The target is a transcriptional repressor (possibly a single domain of it) from unclassified Candidatus Aminicenantes: MPKEVILNLLSRTSKHMSAKEIHATLYRMHPRIGLTTISRTLDLLYRMGLIYKLDIVDGHTRYEFRSGEKKEHHHLICPEC

The starting binder is a nanobody: QVQLQESGGGLVQAGGSLRLSCTYSGQISSSMVVGWFRQAPGKERETVATIPLRDGKPQYADAVKGRFTISRDNAKDTVYLEMNSLKPEDTAVYYCASVDLRDDHDGWTNWGQGTQVTVSS

Folding the sequences together gives this model.
Amino acid sequence: MPKEVILNLLSRTSKHMSAKEIHATLYRMHPRIGLTTISRTLDLLYRMGLIYKLDIVDGHTRYEFRSGEKKEHHHLICPEC
Amino acid sequence: QVQLQESGGGLVQAGGSLRLSCTYSGQISSSMVVGWFRQAPGKERETVATIPLRDGKPQYADAVKGRFTISRDNAKDTVYLEMNSLKPEDTAVYYCASVDLRDDHDGWTNWGQGTQVTVSS
Repeated sequence: MPKEVILNLLSRTSKHMSAKEIHATLYRMHPRIGLTTISRTLDLLYRMGLIYKLDIVDGHTRYEFRSGEKKEHHHLICPEC
Repeated sequence: QVQLQESGGGLVQAGGSLRLSCTYSGQISSSMVVGWFRQAPGKERETVATIPLRDGKPQYADAVKGRFTISRDNAKDTVYLEMNSLKPEDTAVYYCASVDLRDDHDGWTNWGQGTQVTVSS
């Protein structure tokens, strides 16, 4: 569940997000997913090659999904799969 | 349990093309992601591309962007990797793997046995 929720969030945005930003964004719909769980899940998704880390000088690790396409397609490309 | 089998590897000249197939079977869920990975001799295995079987976008490593295309055909239970503009550095054993994003497992849980791709200069 945390893997799917976090990956879907990142795949729908061009914004690179920190664990804290992800936590705040998910809090309304997924209040049970704590910051520690988000941080561990992000590290796992990165090690699995599903997302990327960005080295940013602001002191926060940020994460992004890289589709490899210039044009972003929305999550709904195959909604009925 | 999910079973995966790769096919389509072979020898090709630089600049050429190949299409790899990953046929899957077993207990398929709506949250499954299939990925292509590769491992060259003496190197760590690396992600090439991933695609959710139902919802979501494909994802590519920087080294293959614009040259490789991952796609799915759910009617044939197959994920493809179309490889164009091949370079000698693409030489590797290519593996497909799967994960269910809703499982508690850490990492890719099912792996194929691999298919060799050799790109000659």

Residues are numbered sequentially along each chain, not by an antibody scheme. All structures and binding outcomes here are computed, not measured.

The site on the target combines charged helix residues, Lys3 and Glu4, with a hydrophobic surface formed by Leu7, Met48, Leu50 and Phe65. The nanobody's CDR3 loop covers the helical part, while CDR2 and the adjoining framework reach the target's Tyr52 and its loop from Phe65 to Gly68. Each variant is compared with its parent sequence, the best design up to that point.

## Arg102Lys and Trp108Arg

In CDR3, Arg102 forms a salt bridge with target Glu4, while Trp108 lies against Met48 and Leu50 and hydrogen-bonds to the Met48 backbone. After Arg102Lys and Trp108Arg, is the nanobody predicted to bind more or less avidly?

Less avidly, it seems. Lys102 touches Glu4 without the salt bridge, Arg108 finds no lasting contact, and the pose shifts. A charged side chain probably suits that hydrophobic patch poorly, though either substitution could be responsible.

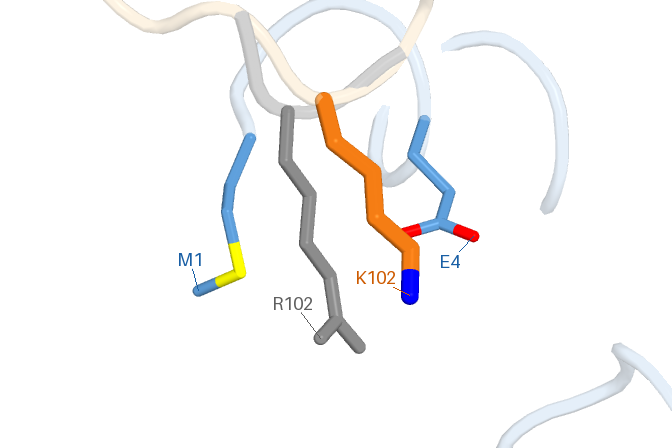
Arg102Lys beside target Met1 and Glu4, with the old side chain gray, the new one orange and target residues blue. These views use one predicted model apiece and draw its polar contacts as dashes; a bond that most other predictions lack is treated as absent in the text.

## Leu101Val

Leu101 in CDR3 rests against target Glu4 and Leu7. Is the Leu101Val variant predicted to bind more strongly?

No, it appears to bind more weakly. Valine reaches both residues, but the binder loses contacts elsewhere, including the hydrogen bond from its Ser31 to Glu4. The shorter side chain may make the nanobody settle differently.

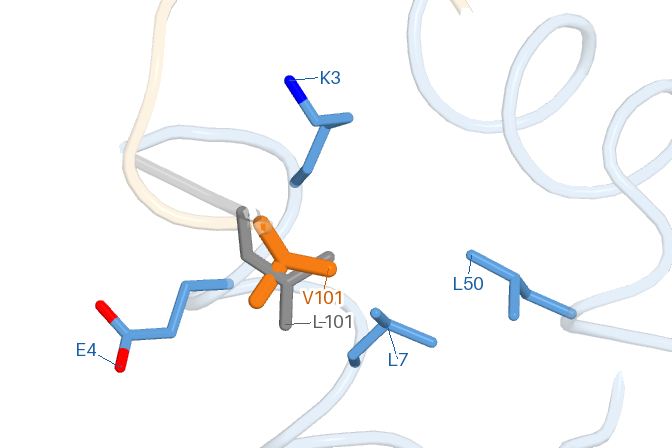
Leu101Val among target Lys3, Glu4, Leu7 and Leu50.

## Asp55Ser and Lys57Ile

In CDR2, Asp55 has no stable target contact and Lys57 leans on target Phe65. Do Asp55Ser and Lys57Ile bring about stronger predicted binding?

No, it roughly matches the parent sequence. Ser55 stays free and Ile57 takes over the Phe65 contact. Binder Arg54 gains a salt bridge with Glu4, perhaps offset by packing lost elsewhere.

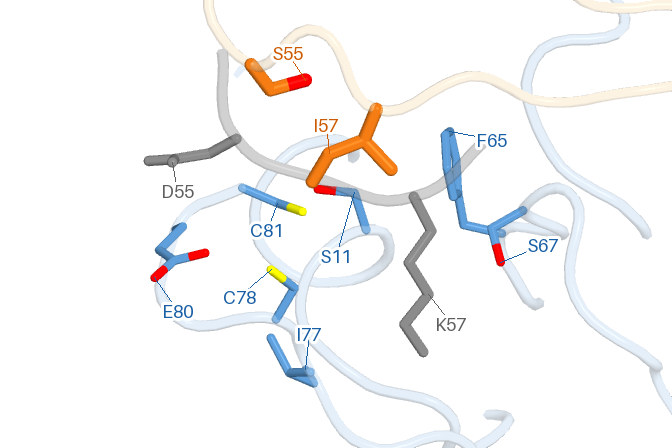
Asp55Ser and Lys57Ile with target residues including Ser11, Phe65 and Ile77.

## Lys57Ile

Here the only change is to binder Lys57, the neighbor of target Phe65. Does the Lys57Ile variant retain less predicted affinity than the parent sequence?

No, it retains about the same. Isoleucine also meets Phe65, suggesting that this ring needs only some hydrocarbon beside it, which lysine's long stem supplies too.

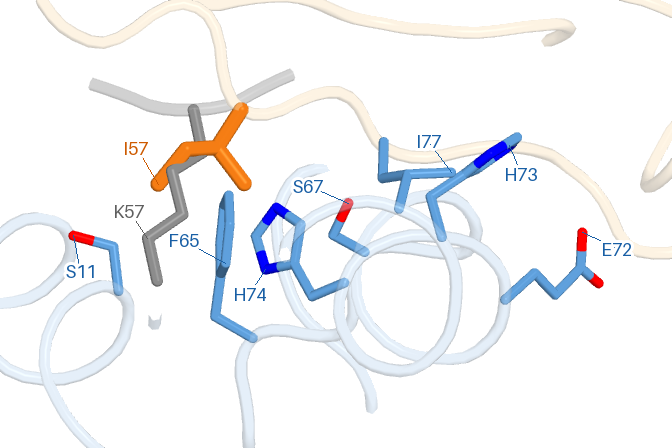
Lys57Ile with target residues including Ser11, Phe65 and Ser67.

## Gly56Asp and Asp103Glu

Gly56 in CDR2 makes no lasting contact, and Asp103 in CDR3 hydrogen-bonds to target Lys3 through its backbone. Do Gly56Asp and Asp103Glu tend to improve or spoil modelled binding?

They seem to do neither. Asp56 finds no partner, and Glu103 keeps the backbone bond, which plausibly depends little on the side chain. Binder Arg54 again pairs with Glu4, and binder Gln59 moves its hydrogen bond from target Gly49 to Arg66.

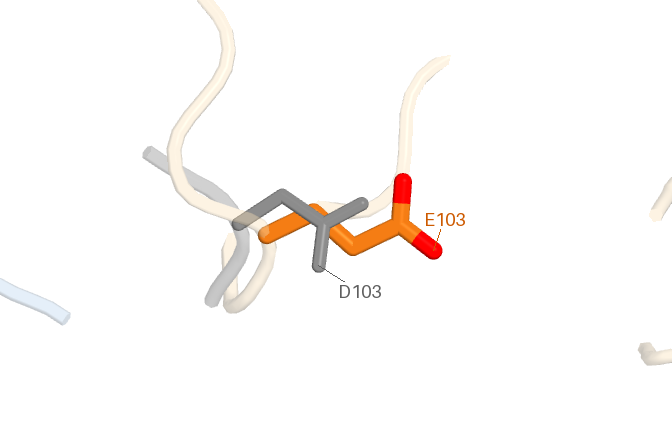
Asp103Glu, with no target residue close enough to draw.

## Pro58Ile and Leu101Tyr

Pro58 in CDR2 only grazes target Phe65, Arg66 and Ser67, while binder Leu101 sits on Glu4 and Leu7. After Pro58Ile and Leu101Tyr, is binding expected to be more or less avid?

Far less avid, and the nanobody can no longer be placed reliably. Tyrosine may be too bulky for leucine's space, or losing proline may loosen CDR2.

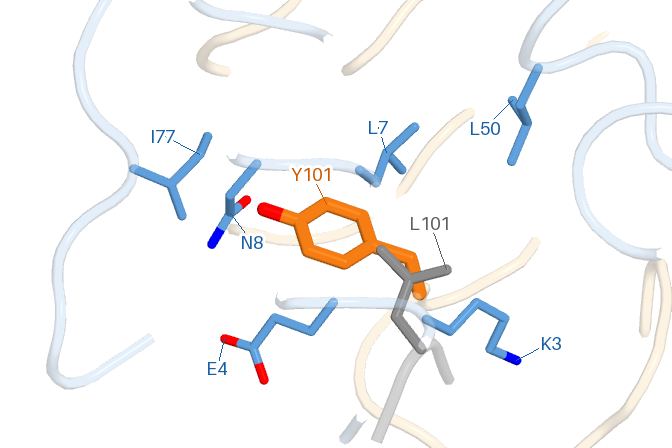
Leu101Tyr with target residues including Glu4, Leu7 and Leu50.

## Val99Ile and Asp103Ile

In CDR3, Val99 touches target Met48 and the Asp103 backbone bonds to Lys3. Is the variant with Val99Ile and Asp103Ile predicted to bind more strongly?

No, it appears weaker. Both contacts survive, but binder Asp106 leaves target Leu44 and binder Lys65 leaves Gly68. One or both isoleucines may nudge the loop out of shape.

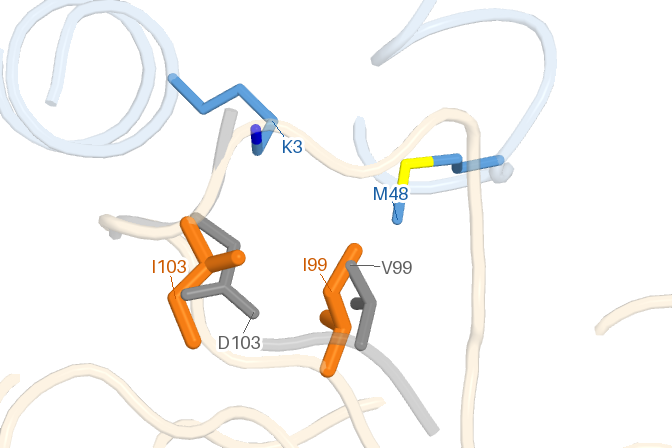
Val99Ile and Asp103Ile with target Lys3 and Met48.

## Asp55Leu and Leu101Gly

Binder Asp55 has no regular partner, whereas Leu101 covers target Glu4 and Leu7. With Asp55Leu and Leu101Gly, does the variant retain less predicted affinity?

Yes, far less, and no dependable binding pose emerges. Glycine removes the side chain and adds flexibility, making it the likelier cause given the valine result, although Asp55Leu may contribute.

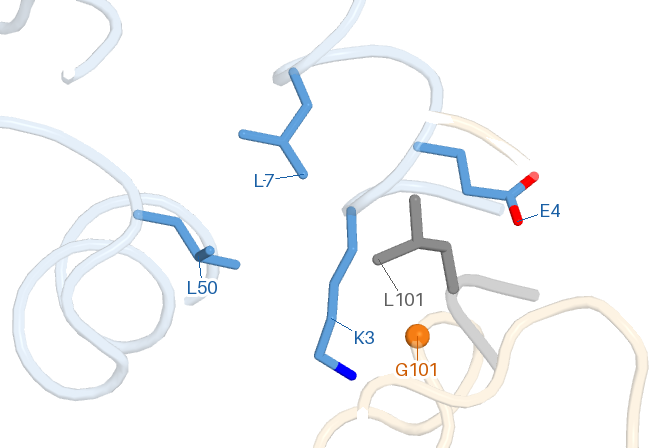
Leu101Gly among target Lys3, Glu4, Leu7 and Leu50.

## Asp55Ser and His105Ser

His105 in CDR3 bonds to target Lys3 through its backbone, and binder Asp55 is unengaged. Do Asp55Ser and His105Ser bring about stronger predicted binding?

Yes, and this variant replaces the starting design as the parent sequence. Ser105 keeps the backbone bond and Ser55 stays free. Binder Arg54 and Gln59 gain links to Glu4 and Arg66, but these appeared earlier without benefit, so the contacts do not explain the gain. Asp55Ser made no evident difference alongside Lys57Ile, which points tentatively to His105Ser or the combination.

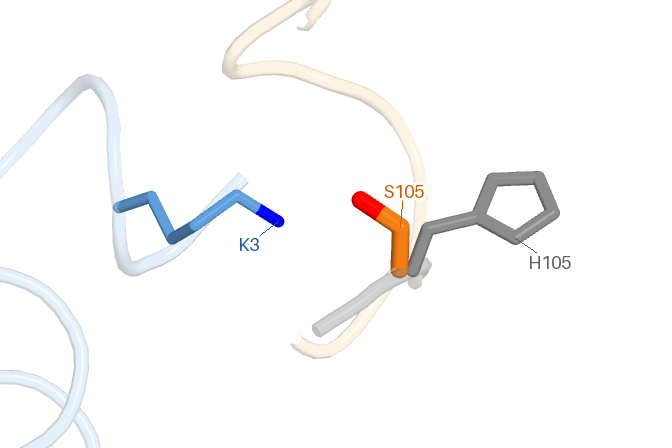
His105Ser beside target Lys3.

## Arg102Tyr

Binder Arg102 both lies against target Glu4 and pairs with its charge. Does the Arg102Tyr substitution tend to improve or spoil computed binding?

It tends to spoil it. Tyrosine touches Glu4 and adds packing and a backbone hydrogen bond with target Met1. These apparently fail to repay the loss of the salt bridge and of binder Ser31's bond to Glu4.

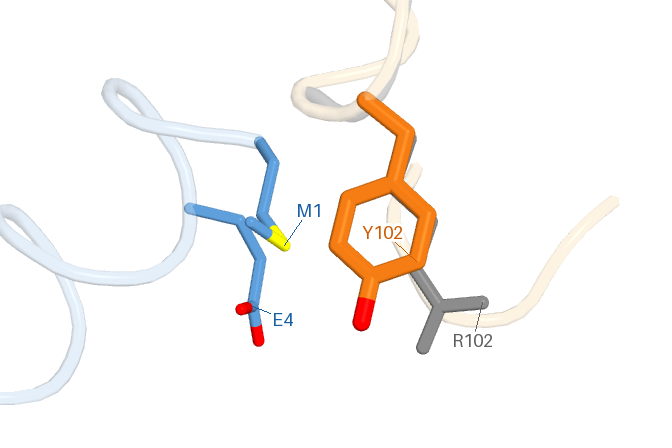
Arg102Tyr beside target Met1 and Glu4.

## Pro52Phe and Leu53Ile

In CDR2, Pro52 just brushes target Leu7 and Leu53 has no consistent contact. After Pro52Phe and Leu53Ile, is the nanobody predicted to bind more or less avidly?

More avidly, it seems, and both substitutions join the parent sequence. Phe52 spans target Leu7 and Phe65, while binder Pro58 now meets Gly68 and Glu69, with a backbone hydrogen bond to Gly68. The Arg54 salt bridge disappears. Ile53 remains unengaged, so the ring filling a hydrophobic gap is the likeliest explanation, though it is not tested alone.

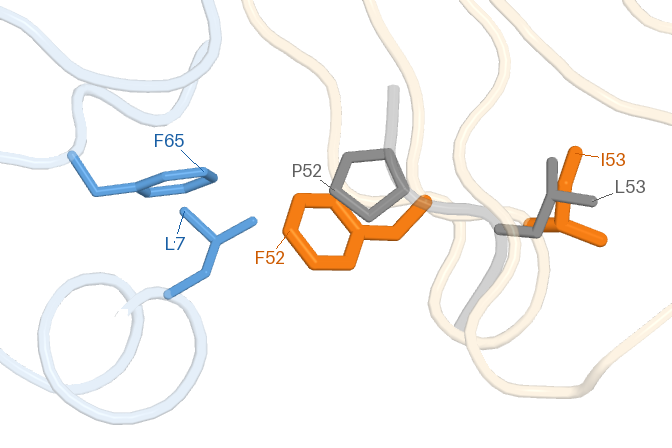
Pro52Phe and Leu53Ile with target Leu7 and Phe65.

## Trp108Tyr

Binder Trp108 covers target Met48 and Leu50 and bonds to the Met48 backbone. Is the Trp108Tyr variant predicted to bind more strongly?

No, it appears to bind more weakly. Tyrosine keeps both Met48 interactions but misses Leu50. Binder Val33 and Phe52 now touch that leucine, while Pro58 loses its hold on target Gly68. Tryptophan's broader ring probably fits this patch better.

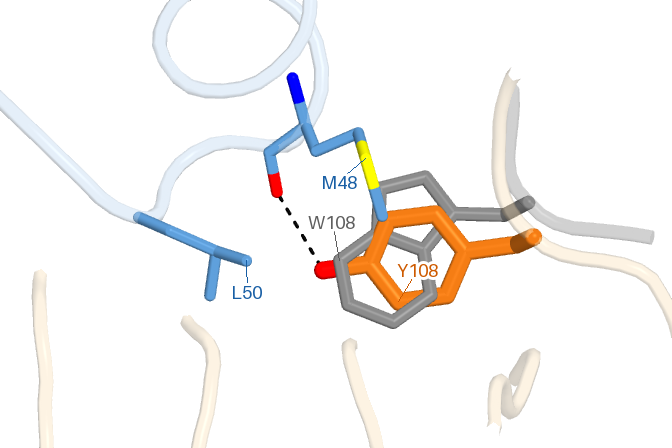
Trp108Tyr beside target Met48 and Leu50.

## Lys57Asp

In the current parent sequence, Lys57 rests on target Phe65 and hydrogen-bonds to the Ser11 backbone. Does Lys57Asp bring about stronger modelled binding?

No, it weakens. Aspartate loses both contacts and only skims target Ser67. A short, charged side chain is probably a poor partner for Phe65, and nearby target Glu69 may repel it.

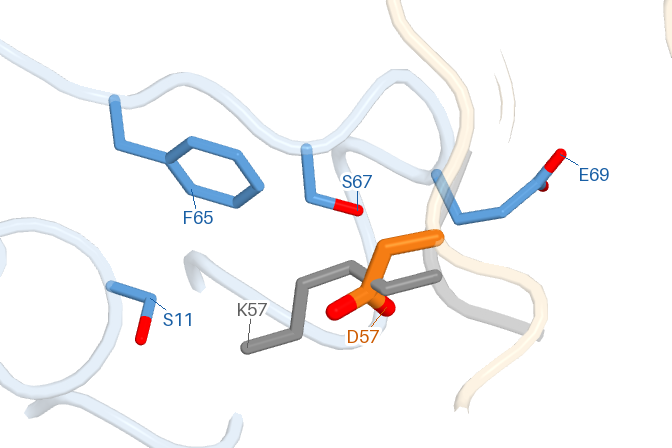
Lys57Asp among target Ser11, Phe65, Ser67 and Glu69.

## Arg102Tyr in a new background

With Phe52 and Ile53 in place, binder Arg102 still forms its salt bridge to target Glu4. Does the Arg102Tyr variant retain less predicted affinity than this parent sequence?

Yes, it retains less. Tyrosine again gains Met1, while Glu4 loses the salt bridge and its bond to binder Ser31. The repeat strengthens the inference that Glu4 needs these polar partners.

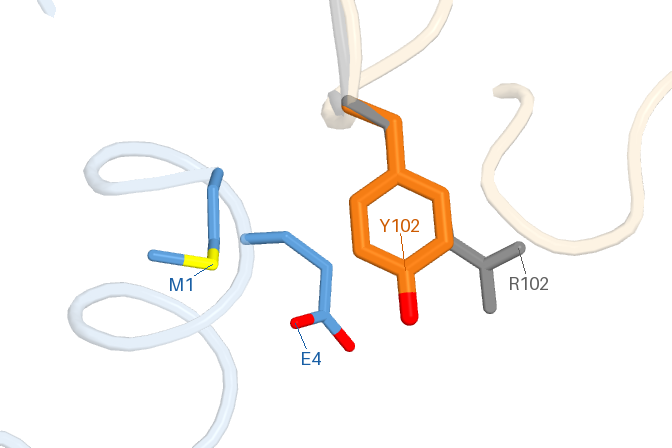
Arg102Tyr with target Met1 and Glu4.

## Lys57Thr

Binder Lys57 still links target Phe65 and the Ser11 backbone. Does the Lys57Thr substitution tend to improve or spoil predicted binding?

It tends to improve it, and Thr57 enters the parent sequence. Threonine gives up the Ser11 bond but, unlike aspartate, stays against Phe65. Isoleucine also kept that contact in an earlier background with no gain, so the contacts alone do not explain threonine's advantage.

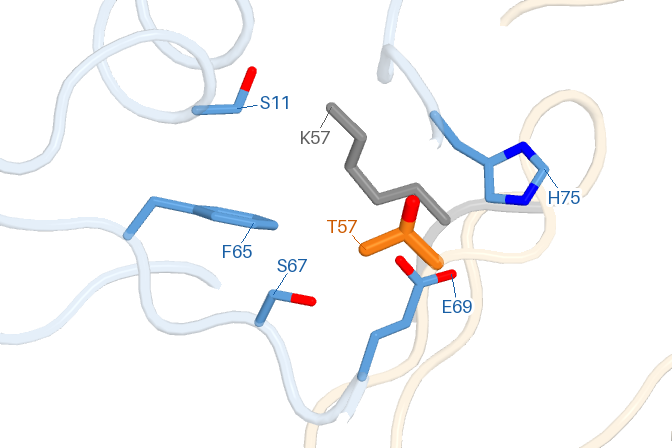
Lys57Thr with target residues including Ser11, Phe65 and Glu69.

## Leu101Ala and Trp108Phe

Binder Leu101 contacts target Glu4 and Leu7, and Trp108 contacts Met48 and Leu50. After Leu101Ala and Trp108Phe, is binding expected to be more or less avid?

Much less avid, with no trustworthy pose to inspect. Both side chains shrink, and phenylalanine cannot donate tryptophan's hydrogen bond, so two anchors may be weakened at once.

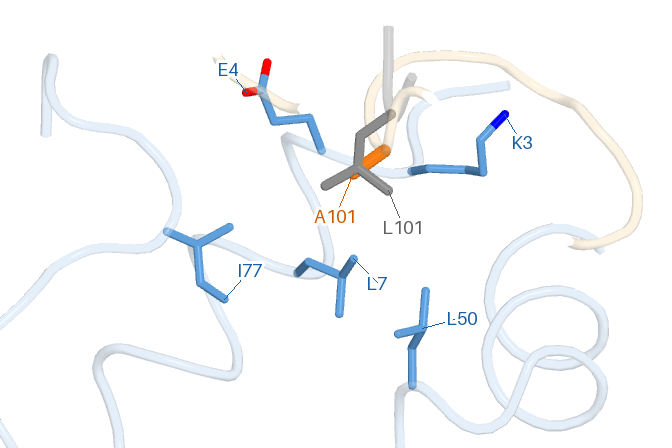
Leu101Ala laid onto the parent's pose, with target residues including Glu4, Leu7 and Leu50.

## Arg54Val and Ser105Trp

Binder Arg54 now lies against target Pro79, and the Ser105 backbone bonds to Lys3. Is the variant with Arg54Val and Ser105Trp predicted to bind more strongly?

No, it appears weaker. Val54 loses Pro79, while Trp105 keeps the backbone bond and binder Asp106 regains target Leu44. The cost could come from shorter reach at 54, added bulk at 105, or both.

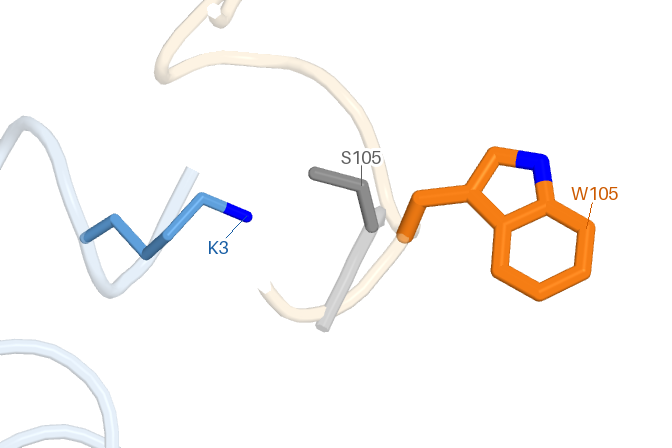
Ser105Trp beside target Lys3.

## Ser31Ala and Val99Tyr

Ser31 in CDR1 hydrogen-bonds to target Glu4, and binder Val99 touches Met48. With Ser31Ala and Val99Tyr, does the variant retain less computed affinity?

Yes, it retains less. Alanine has no hydroxyl to offer Glu4. Tyr99 keeps Met48 and bonds to target Lys3, but Lys3 loses its bond to the binder's Ser105 backbone. Either lost hydrogen bond might account for the decline.

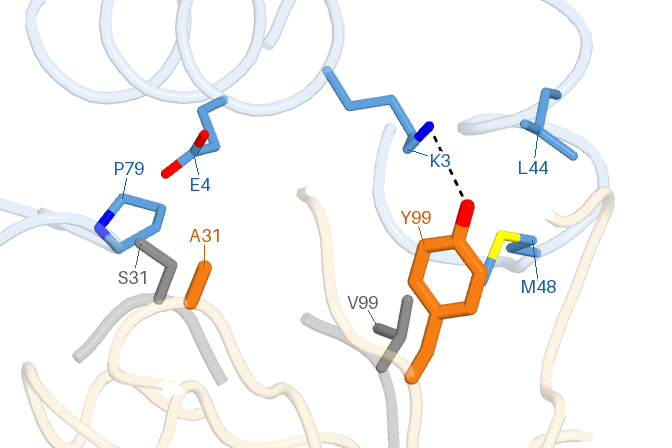
Ser31Ala and Val99Tyr with target residues including Lys3, Glu4 and Met48.

## The resulting design

The best design overall carries Pro52Phe, Leu53Ile, Asp55Ser, Lys57Thr and His105Ser: QVQLQESGGGLVQAGGSLRLSCTYSGQISSSMVVGWFRQAPGKERETVATIFIRSGTPQYADAVKGRFTISRDNAKDTVYLEMNSLKPEDTAVYYCASVDLRDDSDGWTNWGQGTQVTVSS

It is predicted to bind far better than the starting nanobody, with a confidently modelled interface. Its CDR2 also reaches a further stretch of the target, with Ser55 bonding to the Leu76 backbone and Arg54 resting on Pro79.

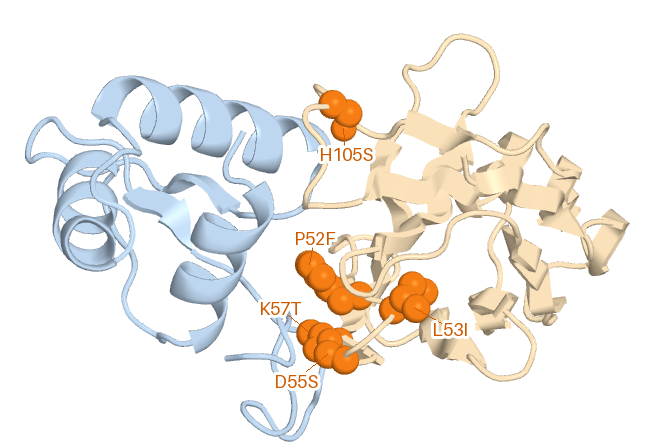
The final complex, with the target pale blue, the binder pale orange and the substituted side chains as orange spheres.

Against this target, the predictions favor closely fitted hydrophobic anchors on the binder: leucine at 101 against target Leu7, tryptophan at 108 across Met48 and Leu50, and probably phenylalanine at 52 between Leu7 and Phe65. They favor arginine at 102, and probably serine at 31, as partners for target Glu4. At 57 they prefer a side chain that keeps touching Phe65, with threonine the best of those tried. Binder positions 103 and 105 hold target Lys3 through the backbone, and compact residues at 99 and 105 look safest, though that evidence comes from paired substitutions.

The predictions argue against resizing Leu101, replacing Trp108 with a smaller ring or a charge, placing aspartate at 57, and trading the Arg102 salt bridge for extra packing.